Tuning a nanobody against an Armillaria RlpA-like protein

The surface this nanobody covered was mostly an exposed loop, rich in aromatic and other nonpolar side chains, with a strand, a short helix and some acidic residues alongside. It belongs to an RlpA-like double-psi beta-barrel domain-containing protein from the fungus Armillaria. Nobody measured binding here; every structure and outcome came from a prediction model.

Target sequence: MVSLKHYALSVALLSAVMINAFTGPSTFYTPYGFVPGACGVIAESDGVSLSISLYDSSAHCGESIQVQYNGRTITVKVADECTSCAANGIELAADAFQQLDSLNKGIIPVTWNYV

Starting nanobody: EVQLVESGGGLVQAGDSLRLSCTASGRIVSRANIAWFRQAPGKEREFVSVINAKYGLTDYADSVRGRFSISADSAKNTVYLQMNSLKPEDTAVYYCAVDRNGRGVYFRREEDVYHWGQGTQVTVSS

Folding the sequences together gives this model.
């Protein structure tokens, strides 16, 4: 007779969801341009540009990211590739950057993820 | 359709000052990144200074920092470069330029330029 007690406990084992926050420098751009960027849009005041490796051949165009700095959080939309950025770098619109710190900082360390 | 017209170049002595002007078409000085570049004979064109009047941002190449000052008069749609303590090494054609992609004060490369002015010659004799 087979024992019914050999069933494994199907605990609601929460799968560890890997929450991969990106960390790197953020610079800024001023939202006034004459040509569309890599995502096919003109630079916007709620936009962000990603470094070449993060841009990943337009894979993330139009996606939103949530950016955190010193307890402040903003949401911006991927609009362009930043060819001058560091490998983990992003470039926030100046108006978005100003929500995190003064433009006089030039570069700030941020944490961000896709939302 | 963007036009940039430089003026104020000339021949001066080492230690002298000059003020260059860049008058733009439209209302771009109040919104866009406007920069000065220069090209000495036989050299690549190099960044000198940039301003964004909307955000009150300026930056300078290390070779001119402390000697040159960039400013804007948005009402006249004009950007100025005040050049003090001029050296023979400052001899170049000076170009006004507008940013292609809104790089802010990180607008430093020729490939980021949307439109160039015609240039104005500055010659500094020893």
């Amino acid at each position: 007779m087979v024992s019914l007690k050999h069933y494994a406990l199907s605990v609601a084992l929460l799968s560890a969801v890997m929450i991969n926050a990106f960390t790197g420098p953020s610079t800024f751009y001023t939202p006034y341009g004459f040509v569309p960027g890599a995502c096919g849009v003109i630079a916007e005041s709620d936009g962000v540009s990603l470094s070449i490796s993060l841009y990943d051949s337009s894979a993330h165009c139009g996606e939103s990211i949530q950016v955190q700095y010193n307890g402040r959080t903003i949401t911006v939309k991927v609009a362009d590739e930043c060819t001058s950025c560091a490998a983990n770098g992003i470039e926030l619109a100046a108006d978005a950057f100003q929500q995190l710190d003064s433009l006089n900082k030039g570069i700030i360390p941020v944490t961000w993820n896709y939302v | 359709e963007v036009q940039l017209v430089e003026s104020g170049g000339g021949l001066v002595q080492a230690g002298d000052s000059l003020r260059l002007s860049c008058t733009a078409s439209g209302r771009i000085v109040s919104r866009a990144n406007i920069a000065w570049f220069r090209q000495a004979p036989g050299k690549e064109r190099e960044f000198v200074s940039v301003i964004n009047a909307k955000y009150g941002l300026t930056d300078y190449a290390d070779s001119v920092r402390g000697r040159f000052s960039i400013s804007a008069d948005s009402a006249k749609n004009t950007v100025y470069l005040q050049m003090n303590s001029l050296k023979p090494e400052d001899t170049a054609v000076y170009y006004c330029a507008v940013d292609r992609n809104g790089r802010g004060v990180y607008f430093r490369r020729e490939e980021d330029v949307y439109h160039w002015g015609q240039g104005t010659q500055v010659t500094v004799s020893s």

Numbering runs sequentially along each chain, without an antibody scheme, and residues are the binder's unless marked as the target's. Initially V2, I28, V98 and Y114 surrounded target F34, while Y55 lay against target T30, P31, A94, D95 and L103. Each round mutated the baseline, the best design up to then.

Round 1 tried N33→P and V105→I, and was classed as sharply reducing predicted affinity. N33, in CDR1, had hydrogen-bonded to target T30, which proline cannot do, while V105 only grazed target F28. The variant had no reliable pose, so the cause stayed uncertain.

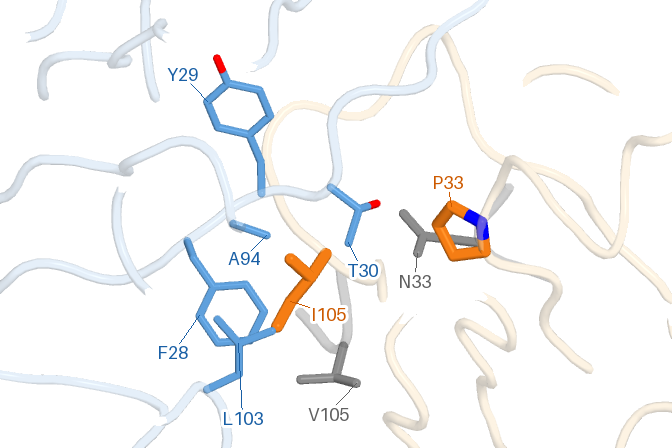
N33→P and V105→I overlaid on the baseline pose near target F28 and T30, with old side chains gray, new ones orange and target residues blue. Only one of the repeated predictions is pictured each time, with dashes for its possible hydrogen bonds; the text follows the consensus of the predictions, so the two can differ.

In round 2, the G104→Y and V105→K variant was predicted to bind better, and became the baseline. These CDR3 positions had scarcely reached the target; now Y104 rested on target F28 and K105 on target T27. The added packing may have outweighed losses such as N52's hydrogen bond to target T30.

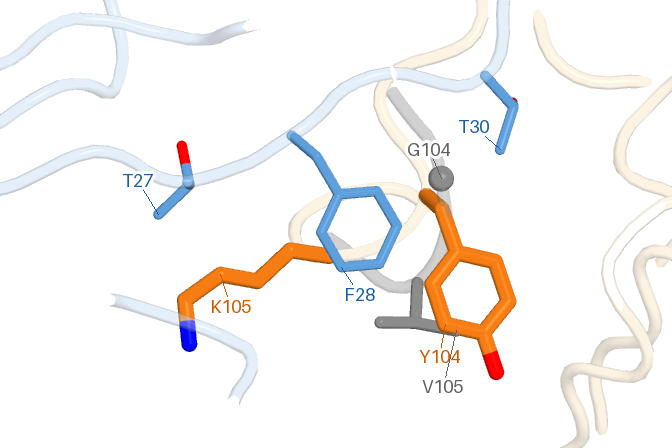
G104→Y and V105→K beside target T27, F28 and T30.

With N52→H, N101→Y, Y104→S and F107→I in place for round 3, modelled binding was much looser. H52 still touched target T30, Y101 only brushed the target loop, and position 107 stayed clear. Serine gave up the ring's packing on target F28, one plausible cost.

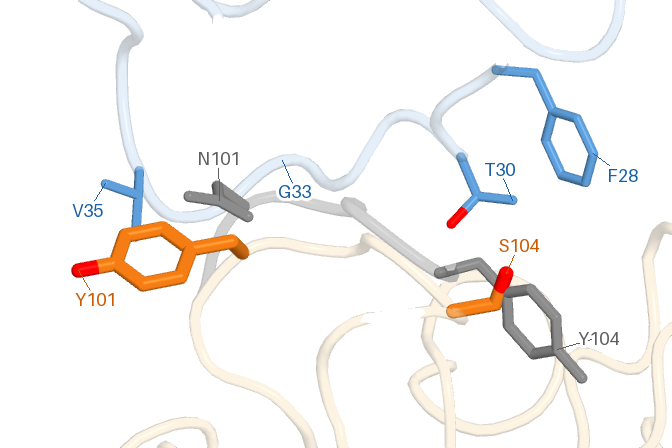
Y104→S and N101→Y near target F28, T30 and V35.

Given R27→W, A32→H and N33→S in round 4, affinity was expected to increase, and all were kept. In CDR1, H32 hydrogen-bonded to the backbone of target Y32 and packed on target F34, a pairing beyond alanine's side chain. W27 made no steady contact, and S33 lacked asparagine's bond to target T30.

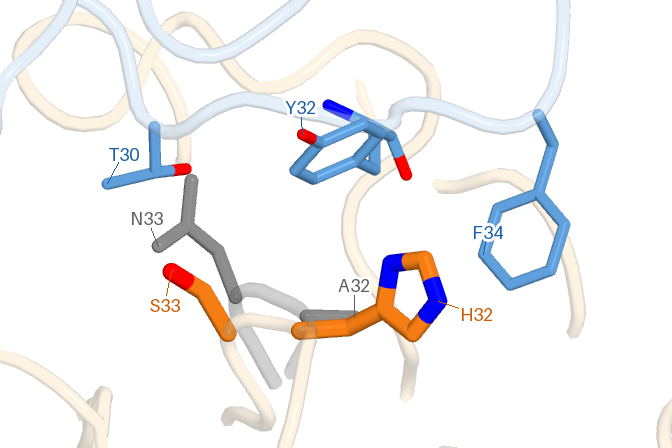
A32→H and N33→S with target T30, Y32 and F34.

Round 5 combined L57→Y, D99→W, Y106→I and Y114→V, and the predicted verdict was a large loss. L57 had packed on target F28 and L103, Y106 on target S84, and Y114 on target F34 and V35. Crowding or lost packing could have been responsible, but no dependable pose emerged.

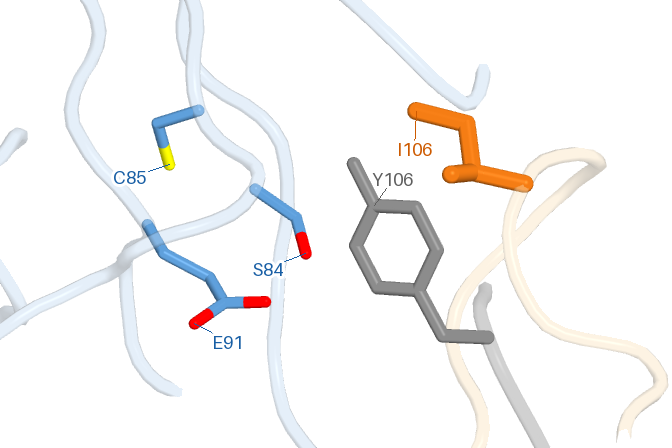
Y106→I overlaid on the baseline pose near target S84, C85 and E91.

The round 6 variant, carrying I28→T, A53→P, D99→E and Y106→F, bound better in the model and took over as baseline. F106 still leaned on target S84, without tyrosine's hydrogen bond, while P53 and E99 did little directly. T28 left target F34 and W27 moved against it, and K54 formed a salt bridge with target D95. Those indirect gains may explain the result.

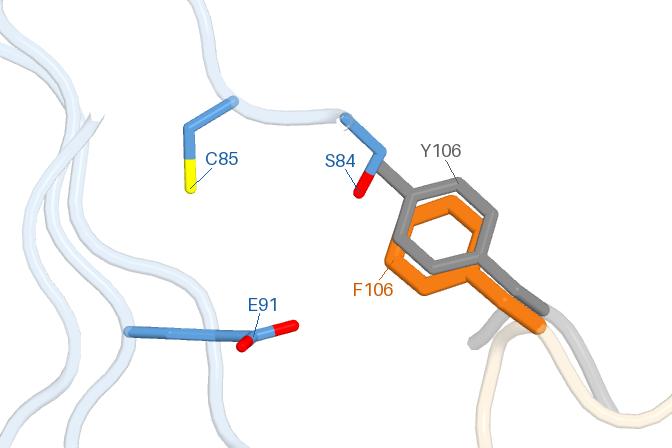
Y106→F beside target S84, C85 and E91.

Once round 7 introduced Y55→F, L57→F and R103→G, the binder was predicted to hold far more loosely. In CDR2, F55 kept its packing but had no hydroxyl for target D95, and F57 lost leucine's contacts. Glycine erased R103's salt bridges to target D80 and E91. Any of these could have mattered.

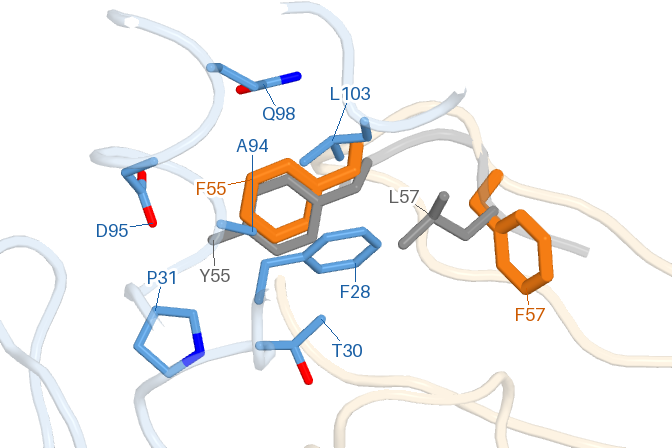
Y55→F and L57→F among target F28, T30, D95 and L103.

With R31→K, Y55→H, G102→S and Y104→G in round 8, expected affinity fell steeply. K31 stayed on target Y32, S102 kept the backbone bonds to target T30, and Y104 had by then been making little contact. The smaller H55 lost target P31 and D95, making it the likeliest suspect.

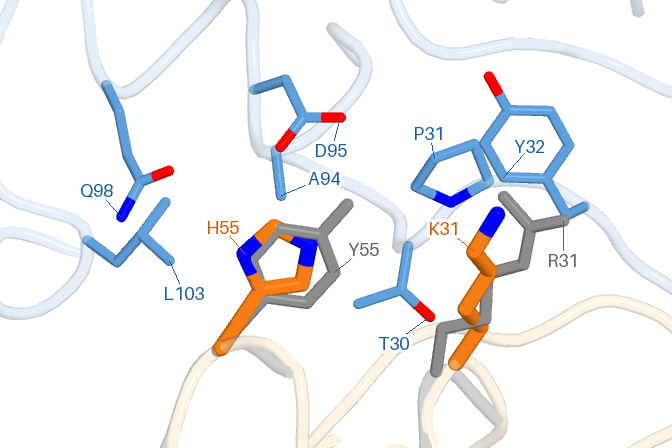
Y55→H and R31→K near target P31, Y32 and D95.

Round 9's mutant, S33→D, V98→A and Y114→G, was classed as much weaker in predicted affinity. V98 and Y114 had both packed against target F34, so shrinking them probably stripped away its nonpolar cover. Without a trustworthy pose, that remained a guess.

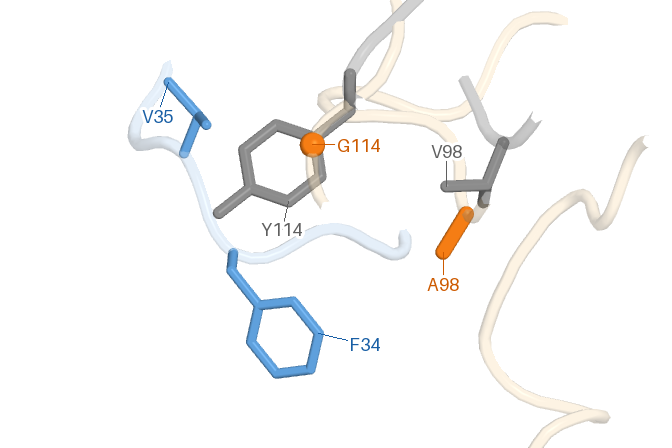
Y114→G and V98→A by target F34 and V35.

In round 10, the R31→E, R100→K, N101→S and R103→G variant was predicted to bind worse. K100 preserved arginine's backbone bond to target F34, but E31 left target Y32, S101 left target V35, and G103 could form no salt bridges. Removing positive charge probably suited the nearby target acids poorly.

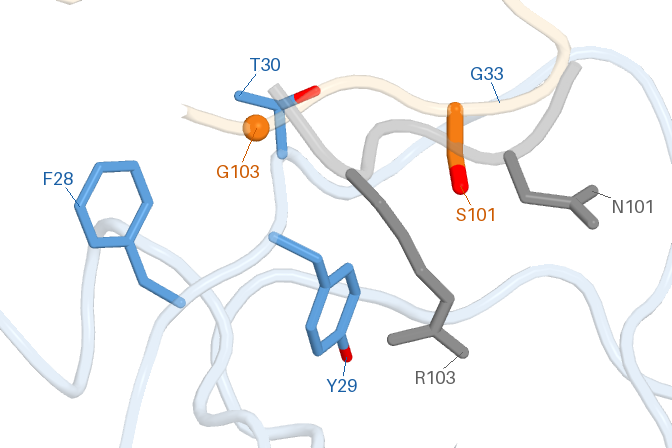
R103→G and N101→S near target T30 and G33, with the old binder overlaid on the new pose.

After R31→Y and Y114→V in round 11, the binder's modelled grip was far looser. Y31 did not reproduce arginine's packing on target Y32. V114 still met target F34 but no longer target V35, suggesting that tyrosine's reach was useful there.

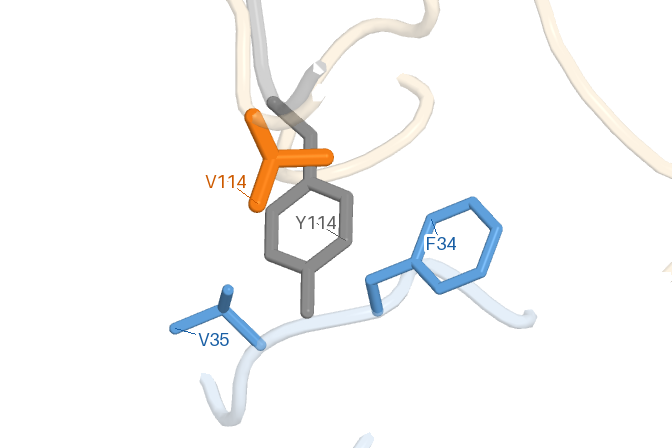
Y114→V next to target F34 and V35.

For W27→R, H32→A and F106→Y in round 12, the forecast was lower affinity. These reversions kept their packing on target F34 or S84, so local contacts explained little, although K54's salt bridge to target D95 disappeared.

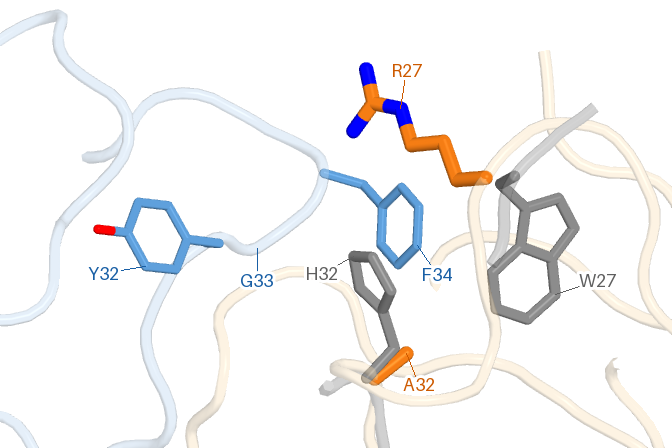
H32→A and W27→R around target Y32, G33 and F34.

Round 13 paired R31→V with N52→R and registered a large predicted drop. R52 added a hydrogen bond to target T30, but the short V31 lost target Y32. Position 31 may need a long, flexible side chain to lie along that ring.

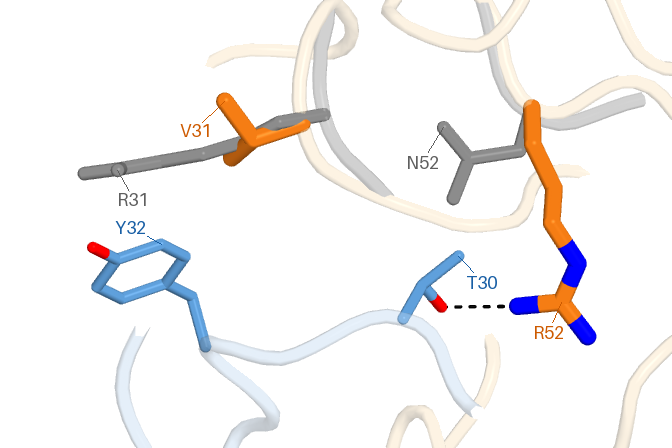
R31→V and N52→R with target T30 and Y32.

The H32→A and N101→S variant of round 14 was computed to bind much worse. The smaller side chains barely reached target F34 and V35, which their predecessors had packed against. R31 also slipped off target Y32, suggesting a wider loosening along the loop.

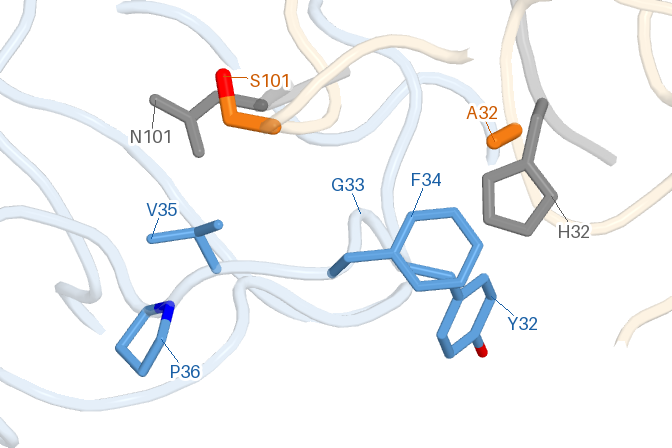
N101→S and H32→A along target Y32, F34 and V35.

With V29→L and N101→Y installed in round 15, predicted binding tightened, giving a new baseline. L29 made no steady contact, and Y101 packed on target V35 as asparagine had. Nearby, H32 gained packing on target Y32, S33 a hydrogen bond to target T30, and R100 a backbone bond to target V35. The pair may have seated the loops better; N101→Y had fared differently in round 3's company.

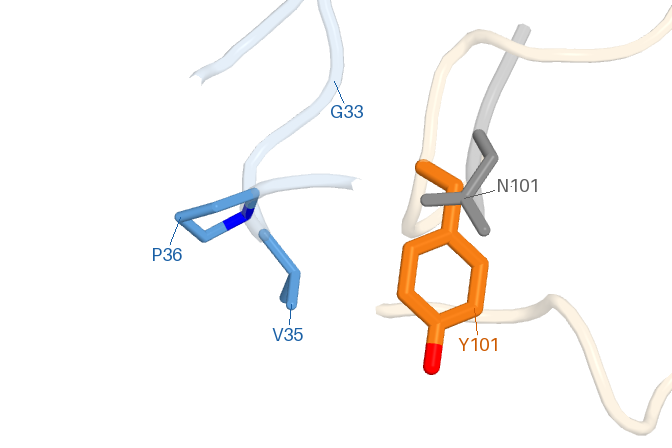
N101→Y beside target G33, V35 and P36.

Under round 16's H32→A and Y101→N, affinity was expected to decrease sharply. N101 hydrogen-bonded to the backbone of target V35, but A32 lost histidine's bond to target Y32 and its packing there and on target F34. The new polar contact apparently could not replace the rings.

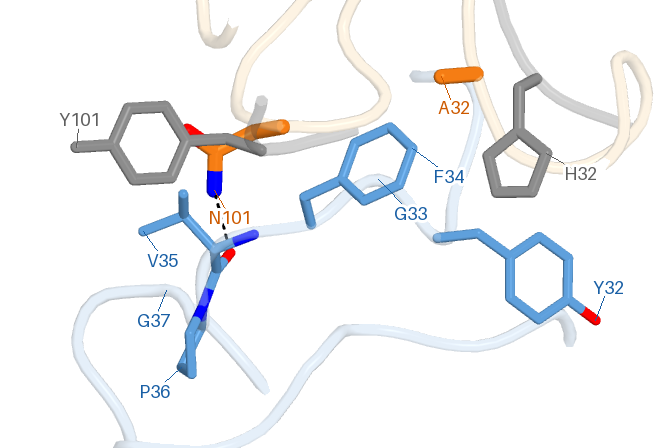
Y101→N and H32→A along target Y32, F34 and V35.

Round 17 tested N52→G and Y101→A, which fell in the class of large predicted losses. The mutations removed side chains that had packed on target T30 and V35, though the pose was too uncertain to show what followed.

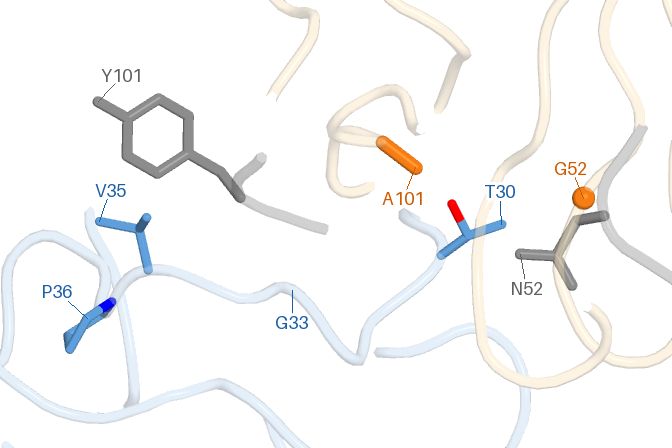
N52→G and Y101→A overlaid on the baseline pose near target T30 and V35.

In round 18, the R31→K and R103→K variant was predicted to bind about as well, and the baseline stayed. K31 packed on target Y32 and K103 kept the salt bridge to target D80, so another long, positive side chain seemed sufficient.

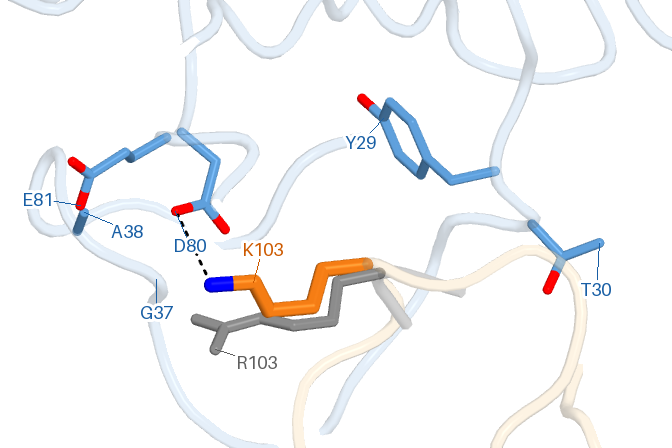
R103→K near target D80 and E81.

The best design was the round 15 variant, which accumulated the mutations of rounds 2, 4, 6 and 15. It had a confidently modelled interface and was predicted to bind far better than the start.

Final nanobody: EVQLVESGGGLVQAGDSLRLSCTASGWTLSRHSIAWFRQAPGKEREFVSVINPKYGLTDYADSVRGRFSISADSAKNTVYLQMNSLKPEDTAVYYCAVERYGRYKFFRREEDVYHWGQGTQVTVSS

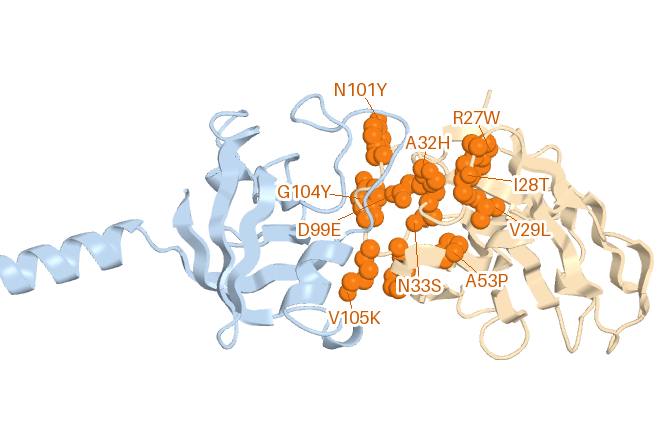
The final complex, with the target pale blue, the binder pale orange and side chains changed from the start as orange spheres.

Mutations always came in groups, so no position's contribution was isolated. Taken together, the predictions favored enclosing target F34 and V35 with rings and nonpolar side chains: V2, W27, H32, V98, Y101 and Y114. Backbone hydrogen bonds secured the same target loop, from R100 to F34 and V35 and from Y104 to T30. They also favored tyrosine at 55, offering both a ring and a hydrogen bond to target D95, with leucine at 57 against target F28 and L103.

Long, positive side chains suited position 31 on target Y32, position 54 by target D95 and position 103 by target D80. The changes to avoid, on these predictions, were shrinking 32, 98, 101 or 114, replacing Y55, putting a ring at 57, and removing the positive charge at 31 or 103.